Biochemist: The target is UPF0102 protein DF427_08885 from a Moraxellaceae bacterium: MEWQPPFSPPSLPDRQQAGAEAELSARHHLEQHGCQFVCANYRSRRGEIDLVMTHHNRLLFIEVRMRRHEAFGGAAGSITYAKQQKVIACARAFLHHHPQFYNHDCRFDVVTLQRLQHSWQIDWLPDAFTT

The starting minibinder is: SLKEEARRIAREAGFSQPPASDEPSPGFAMDEDEAREFLERLERELSKAPSRRGIPLVYRWEGRVVVEFILDEGSEDLVEAVRRAAEELRRAAQ

A model of the two together, with the target as the first chain:
């Protein structure tokens, strides 16, 4: 039922390299769709956030996830409650240290990517979890 | 530029364009059958010269399939593979 690309996915490159490529691909995709980059790989004592971007007047905290051998639009956007809480706590730390965003509406998004032979299947899941 | 060349390929092949952002990246919007055929041909071309720069992205947008490309310095081989795949698809439709 769900559309799938026609070719078998290859073995992924080194995990660290694949993660960096997936994050860059997610950033460019969101920029293509009107988001503006703020920072990447924000870390705090409370957790980490893969991408921080704006879209219109909203601040987006984005989790980038790589997936294997799954169809477009599956249940790929779910992350554990524990991971959600770490991202939320880290987002609060981000806002504390970046007061220029104090009055922005905030949203937590997920971007999933699945490696194909020479390309990425990508899905942007707005408002994937809430505080 | 490579981005202008990719856009020309899309126009000549009759592919639709998705909305662009302020940060231009070329993309082709296709129906599912077109996308499958195009990607099969593109992968065949890329397998002949596996060392290249640039990354195709595939996603759904408003009921179509979009194939878009992250192009940088050195993406000439990717753009050439795109040209060849688009031409093969066009010839197969005759």
């Amino acid at each position: 039922m769900e559309w799938q690309p026609p070719f078998s996915p290859p073995s992924l490159p080194d995990r660290q390299q694949a993660g960096a490529e997936a994050e860059l691909s997610a950033r460019h995709h969101l920029e293509q769709h009107g988001c503006q980059f703020v920072c990447a790989n924000y870390r705090s004592r409370r957790g980490e956030i893969d991408l921080v971007m704006t879209h219109h007047n909203r601040l987006l905290f984005i989790e980038v996830r790589m997936r294997r051998h799954e169809a477009f639009g599956g249940a790929a956007g779910s992350i554990t409650y524990a991971k959600q809480q770490k991202v939320i706590a880290c987002a609060r730390a981000f806002l504390h240290h970046h007061p220029q965003f104090y009055n922005h509406d905030c949203r937590f998004d997920v971007v999933t990517l699945q490696r194909l032979q020479h390309s990425w299947q990508i899905d942007w899941l707005p408002d994937a979890f809430t505080t | 530029s490579l981005k202008e060349e990719a856009r020309r390929i899309a126009r000549e092949a009759g592919f639709s364009q998705p909305p662009a952002s302020d940060e231009p990246s070329p993309g082709f919007a296709m129906d599912e059958d077109e996308a499958r055929e195009f990607l099969e041909r593109l992968e065949r071309e890329l397998s002949k010269a596996p060392s290249r720069r640039g990354i195709p992205l595939v996603y759904r947008w408003e009921g179509r399939v979009v194939v878009e490309f992250i192009l940088d310095e050195g993406s000439e081989d990717l753009v050439e593979a795109v040209r060849r795949a688009a031409e093969e698809l066009r010839r197969a439709a005759q």

Structural biologist: All structures and outcomes here are a model's predictions, plausible but never measured.

Biochemist: What does L57W do to the binder?

Structural biologist: Leu57, in the binder's second strand, rests against target Trp120. The swap is predicted to diminish binding greatly. No reliable complex emerges, perhaps because a bulky indole cannot fit where leucine does.

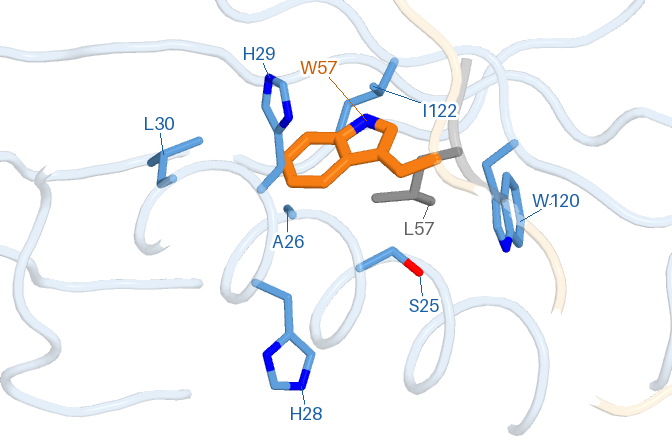
L57W on the earlier pose near target Trp120 and Ile122, with the old side chain gray, the new one orange and target residues blue. In every panel, a dashed line is a polar contact in that particular model; the discussion ignores those that don't recur across predictions.

Biochemist: What about S21L/E68H?

Structural biologist: The binder's loop residue Ser21 hydrogen-bonds to the backbone of target Gln32, while Glu68, in its third strand, grazes target His29, Gln32 and His33. Predicted affinity is far lower. The placement becomes uncertain, and although leucine lacks serine's hydroxyl, either swap could be responsible.

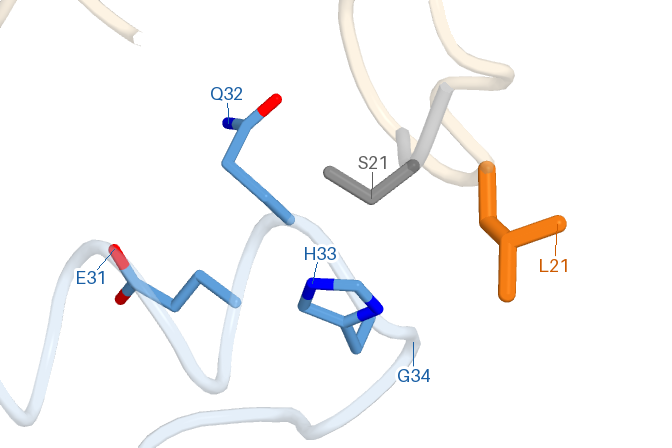
S21L near target Gln32 and His33.

Biochemist: And R36H/E68N?

Structural biologist: Arg36, in the binder's second helix, lies against target Pro6, and Glu68 has only those faint contacts. The pair is expected to reduce affinity sharply. With no dependable structure, I cannot separate losing arginine's reach from losing glutamate's charge.

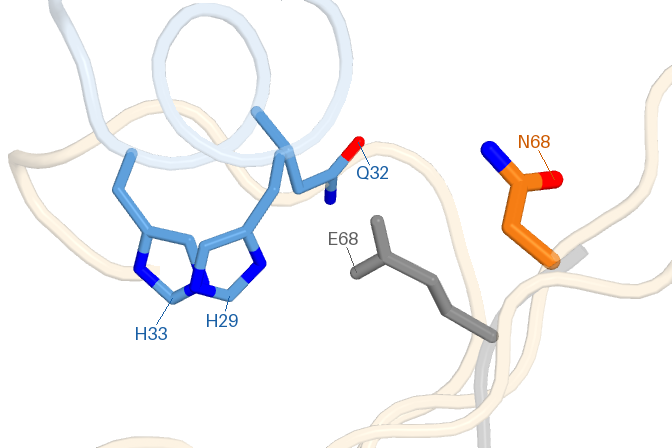
E68N on the earlier pose near target His29, Gln32 and His33.

Biochemist: How does I55F fare?

Structural biologist: Ile55, in the binder's second strand, touches target Glu21. This swap is predicted to boost binding, making it the best design so far. Phe55 keeps that contact and also reaches target Trp120, probably because its broad ring can span both. Elsewhere, binder Ser25 and Glu68 gain hydrogen bonds to target His28, and binder Trp61 meets target His33.

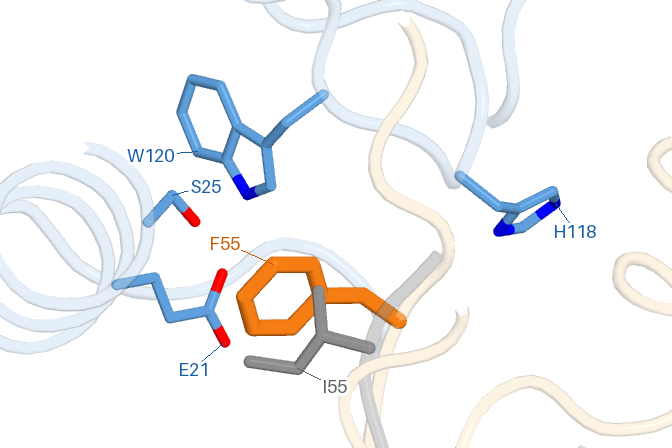
I55F near target Glu21 and Trp120.

Biochemist: Building on Phe55, what happens with R52W/P56E/L57F/I70M?

Structural biologist: Binder Arg52 hydrogen-bonds to the backbone of target His118, despite the like charge of target Arg115 nearby. Pro56 pairs its backbone with target Trp120, Leu57 contacts target Ser25, Trp120 and Ile122, and Ile70 touches target His28. Predicted affinity is much lower. The model finds no convincing arrangement, possibly because the pairing strand is disturbed, though no single swap can be blamed.

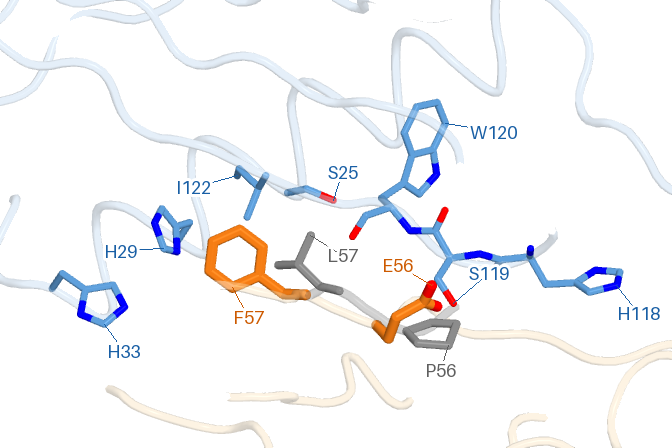
L57F and P56E on the earlier pose near target Ser119, Trp120 and Ile122.

Biochemist: What about E43Q/F55M/L57F/E68V?

Structural biologist: Glu43, in the binder's second helix, hydrogen-bonds to the backbone of target His118 and Ser119 and to the Ser119 side chain. Phe55 and Leu57 flank target Trp120, and Glu68 bonds to target His28. These swaps are predicted to diminish binding severely. The binder has no clear position, perhaps because polar anchors and nonpolar packing change together.

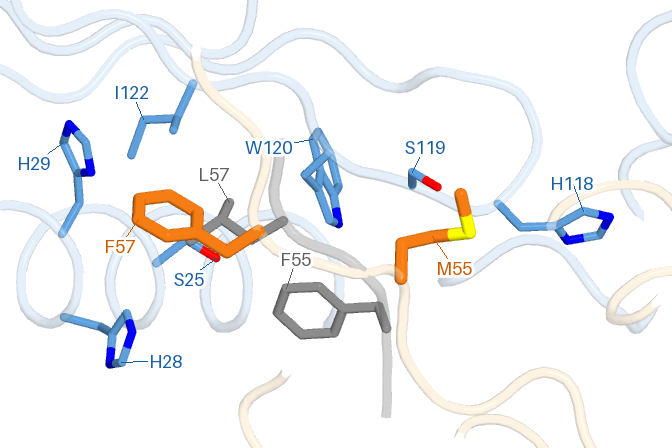
L57F and F55M on the earlier pose near target Ser25, Trp120 and Ile122.

Biochemist: And D22P by itself?

Structural biologist: Asp22 sits in a binder loop without steady target contact. Predicted affinity is far lower with proline. Pro22 makes no steady contact either, and binder Tyr59 loses its hydrogen bond to target His33. Proline restricts the backbone, but the contacts do not really explain so large an effect.

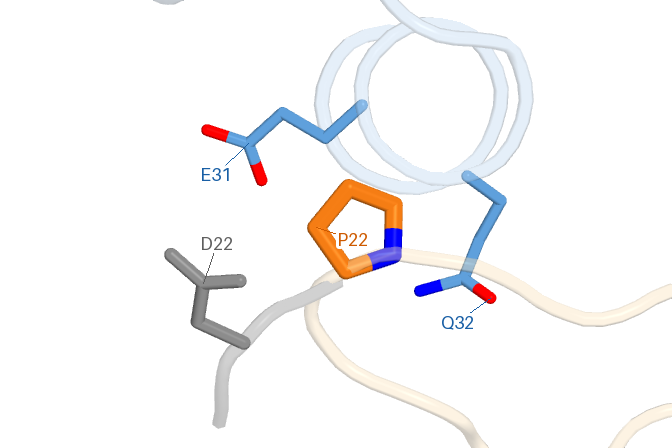
D22P near target Glu31 and Gln32.

Biochemist: What does E43Q/R52V give?

Structural biologist: Binder Glu43 and Arg52 both hold the target loop at His118. Replacing them is expected to reduce affinity greatly. No trustworthy complex forms. Valine removes the repulsion from target Arg115, but I suspect the pair weakens the hydrogen bonding to that loop.

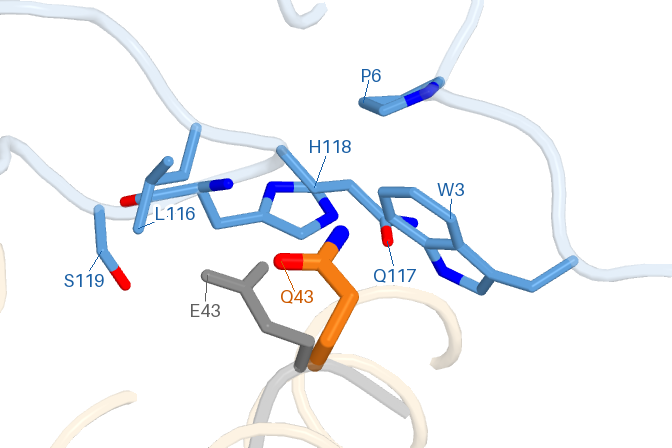
E43Q on the earlier pose near target Gln117, His118 and Ser119.

Biochemist: How about S21G/L46V/P50L/V58I?

Structural biologist: Binder Ser21 bonds to target Gln32, Leu46 leans on target His118, and Pro50 has no steady partner. Val58 makes backbone hydrogen bonds with target Trp120 and Ile122. Predicted affinity is much lower, and the docking is unresolved. Isoleucine could make the same backbone bonds in principle, so the cause may lie in side-chain fit or loop shape.

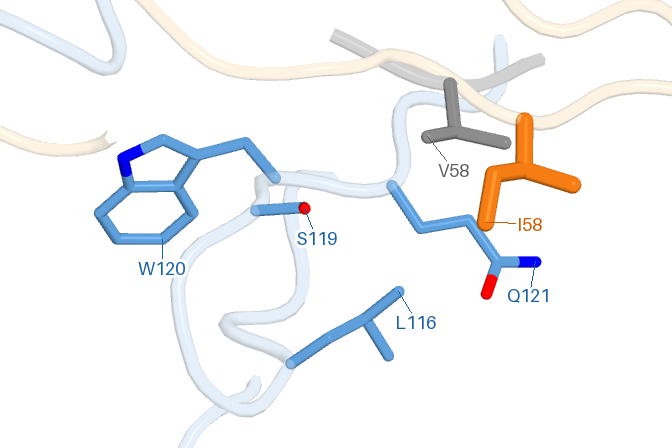
V58I on the earlier pose near target Trp120 and Gln121.

Biochemist: And E23A/E43D/L57K/W61F?

Structural biologist: Binder Glu23 brushes target Gln32, Glu43 holds the target's His118 loop, Leu57 nestles against target Trp120 and Ile122, and Trp61 touches target His33. This variant is predicted to diminish binding heavily. Its placement is unreliable. Aspartate may be too short for the loop, and lysine brings charge to a largely nonpolar spot, but neither is tested alone.

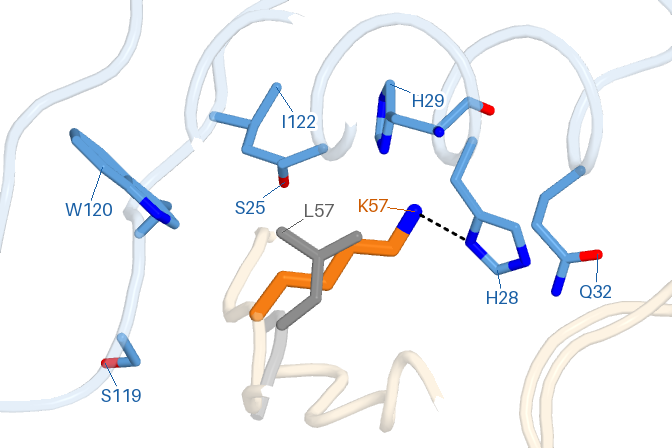
L57K near target Ser25, Trp120 and Ile122.

Biochemist: What comes of E34L/E68D?

Structural biologist: Glu34, in the binder's second helix, has no steady target contact, and Glu68 bonds to target His28. The pair is expected to enhance affinity, and it joins Phe55 in the best design so far. Asp68 keeps the bond, while Leu34 stays clear of the target. Binder Ile70 gains contact with target Leu24, and binder Ser25 loses its bond to His28. The shorter acid may hold the histidine with less flexibility, though Leu34 could also contribute.

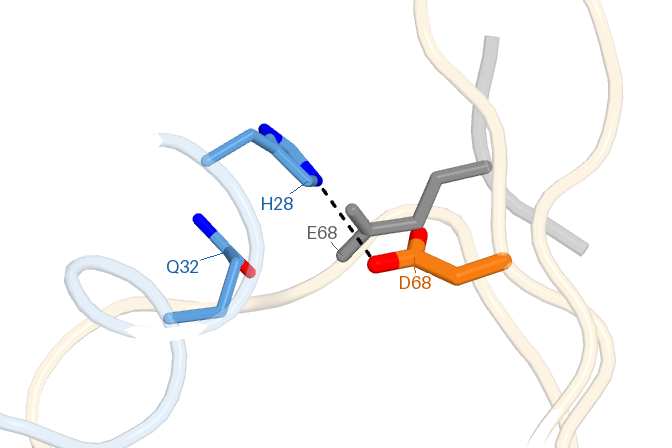
E68D near target His28 and Gln32.

Biochemist: From there, what about S21T/E43R/F55R/V58I?

Structural biologist: Binder Ser21 bonds to target Gln32 and Glu43 to the target's His118 loop. Phe55 covers target Glu21 and Trp120, and Val58 pairs with the target strand. Predicted affinity is far lower. No arrangement is credible enough to inspect. Arg43 would replace a hydrogen-bond acceptor with a donor, a plausible problem, but the other swaps may matter too.

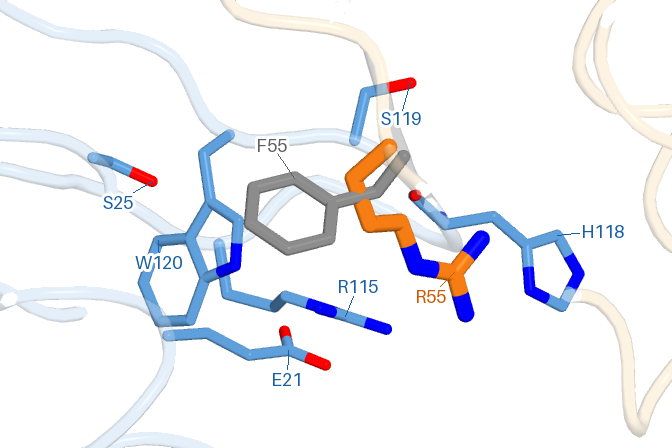
F55R on the earlier pose near target Glu21, Arg115 and Trp120.

Biochemist: And F15L/D22P/E37R/W61Q?

Structural biologist: Binder Phe15, in a loop, and Glu37, in the second helix, lack steady target contacts. Asp22 skims target Gly34, and Trp61 lies against target His33. Together the swaps are predicted to boost binding, so all carry into the best design so far. Gln61 hydrogen-bonds to His33 while binder Tyr59 loses its own bond there. Pro22 just brushes target Gln32, and Leu15 and Arg37 stay off the interface. Gln61 may compensate for Tyr59, which could explain why D22P is tolerated here after faring badly alone, but no swap earns individual credit.

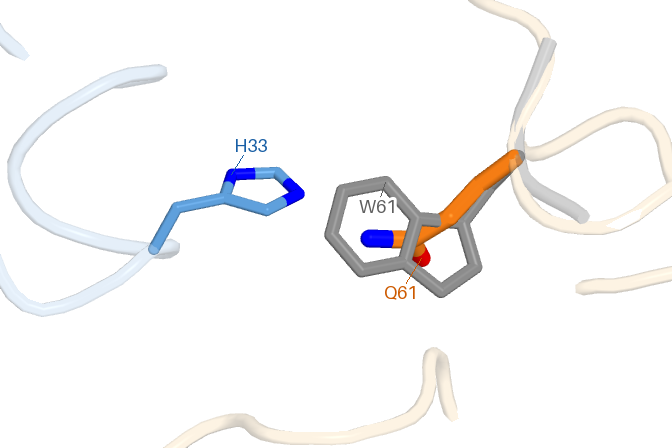
W61Q near target His33.

Biochemist: What does P56I do to that design?

Structural biologist: Binder Pro56 touches target Ser119 and pairs its backbone with target Trp120. Isoleucine is expected to reduce affinity drastically. The model cannot settle on a complex. Proline's ring probably holds the backbone in a shape suited to strand pairing.

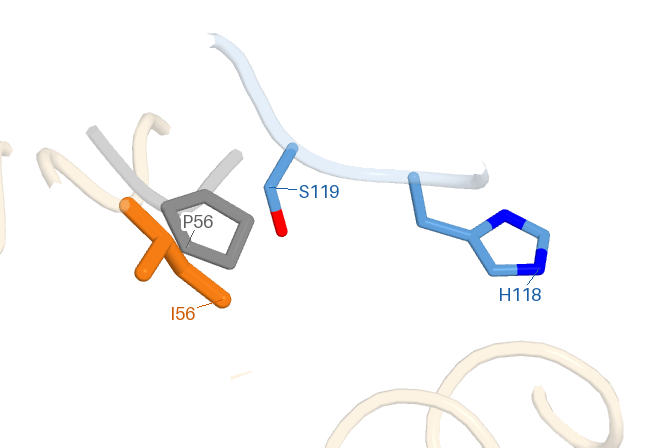
P56I on the earlier pose near target His118 and Ser119.

Biochemist: How about E23D/E43A/L46G/R52Q?

Structural biologist: Binder Glu23 grazes target Gln32, while Glu43, Leu46 and Arg52 surround target His118. Predicted affinity is much lower. Asp23 still grazes Gln32 and Ala43 touches His118 without hydrogen bonding, but Gly46 and Gln52 lose steady contact. The binder shifts, with Leu57 leaving target Trp120 and Ile122 and Phe55 leaving target Glu21. Holding this loop seems to help keep the neighboring strand seated.

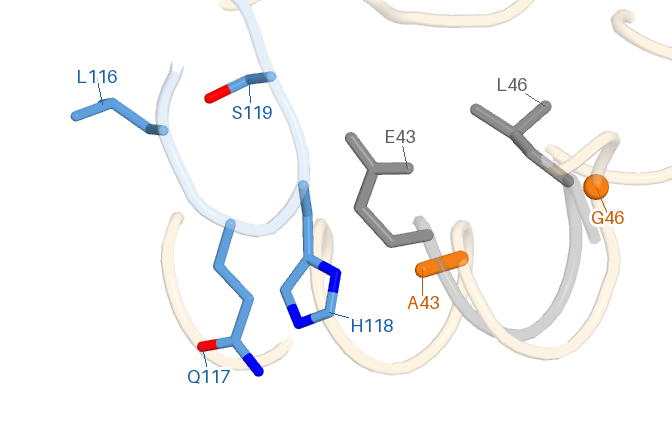
E43A and L46G near target Gln117, His118 and Ser119.

Biochemist: And E43Q alone?

Structural biologist: Binder Glu43 touches target Gln117 and His118 and hydrogen-bonds to His118 and Ser119. Even this conservative swap is predicted to diminish binding greatly. Gln43 keeps the packing and bonds to Gln117, but the original hydrogen bonds disappear. The loop probably needs a charged carboxylate with both oxygens accepting bonds, which an amide cannot supply.

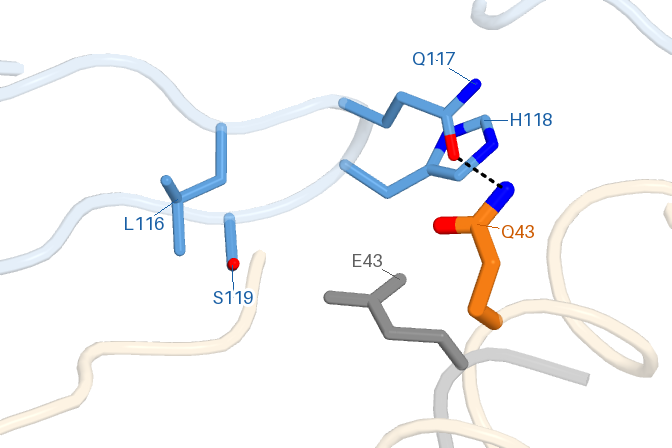
E43Q near target Gln117, His118 and Ser119.

Biochemist: What happens with F55I?

Structural biologist: Binder Phe55 spans target Glu21 and Trp120. With isoleucine restored, predicted affinity is lower. Ile55 keeps only Glu21, and binder Glu43 loses its bond to the backbone of target Ser119. Small gains elsewhere, such as binder Leu57 meeting target His28, apparently cannot replace the ring's contact with Trp120.

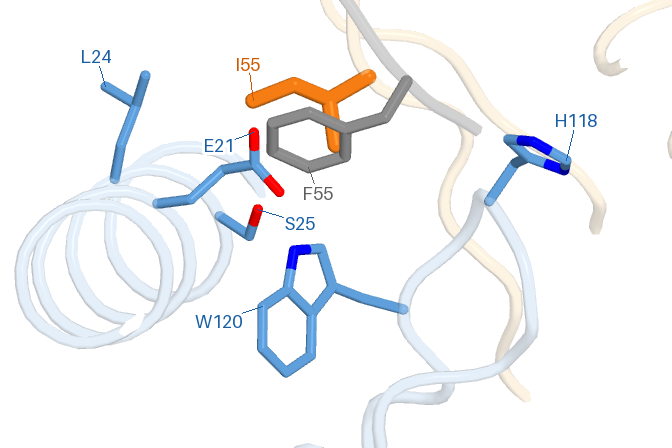
F55I near target Glu21 and Trp120.

Biochemist: What about D68S?

Structural biologist: Binder Asp68 hydrogen-bonds to target His28. Serine is expected to reduce affinity sharply. Ser68 has no steady partner, and binder Leu57 loses target Trp120 and Ile122, although binder Ser25 gains a bond to target Gln32 and Phe55 reaches target Leu24. Serine is likely too short, and lacks the charge, to hold His28 as either acid does.

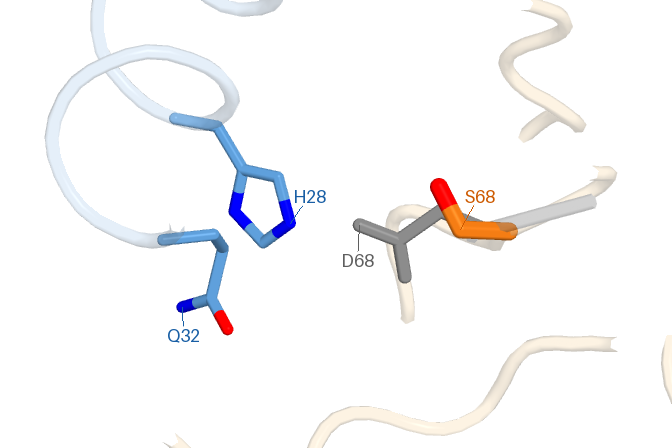
D68S near target His28 and Gln32.

Biochemist: And A20F/F55T?

Structural biologist: Binder Ala20 sits in a loop without steady target contact, and Phe55 lies across target Glu21 and Trp120. Predicted affinity is far lower. Phe20 only skims target Gln32 and His33. Thr55 bonds to Glu21 and touches target Ser119 and Trp120, but binder Leu57 loses target Ile122, Ile70 loses target Leu24, and Glu43 loses its bond to the Ser119 backbone. A small polar residue may be a poor substitute for the ring, though Phe20 could share the blame.

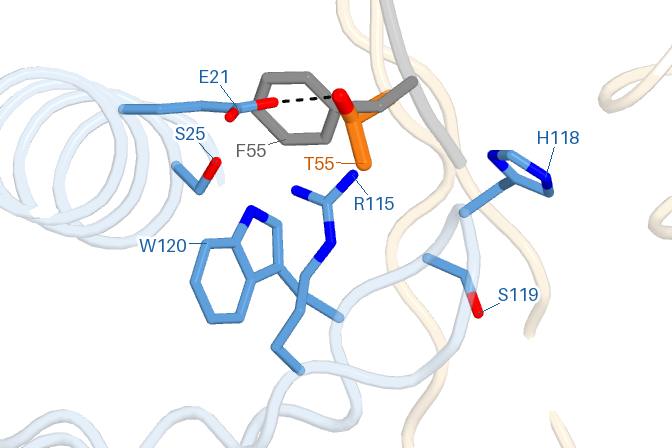
F55T near target Glu21, Ser119 and Trp120.

Biochemist: Which design comes out best overall?

Structural biologist: The one carrying F15L/D22P/E34L/E37R/I55F/W61Q/E68D. Its interface is modelled with confidence, and its predicted affinity is far higher than the starting design's: SLKEEARRIAREAGLSQPPASPEPSPGFAMDEDLARRFLERLERELSKAPSRRGFPLVYRQEGRVVVDFILDEGSEDLVEAVRRAAEELRRAAQ

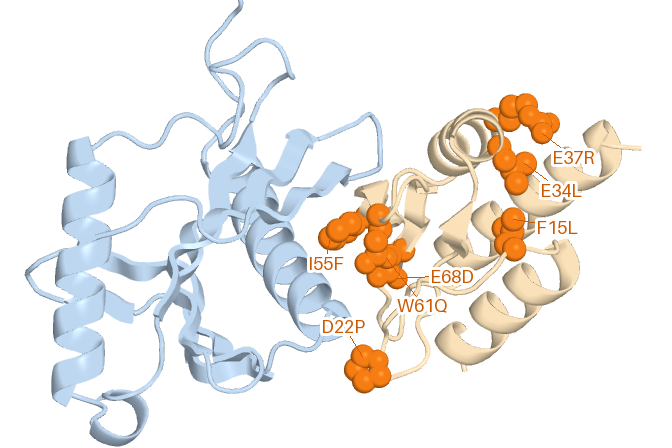
The final complex, with the target pale blue, the binder pale orange and side chains that differ from the start as orange spheres.

Biochemist: So what does this target want from a binder?

Structural biologist: The predictions favor a binder strand whose backbone pairs with target Trp120 and Ile122, through Pro56 and Val58. Along it, they favor an aromatic ring at 55 across target Glu21 and Trp120, and leucine at 57 against target Ser25, Trp120 and Ile122. At the target's His118 loop, they favor glutamate at 43, accompanied by Leu46 and Arg52.

Against the target helix, they favor an acid at binder position 68 for His28, with aspartate in the best design. Binder Ile70 covers target Leu24 and His28, Tyr59 rests on target His29, His33 and Ile122, and Gln61 bonds to His33, though none of these is tested alone.

The predictions argue against neutralizing binder Glu43 or Asp68, enlarging Leu57, replacing Pro56, giving up the ring at 55, or introducing Pro22 without its accompanying swaps.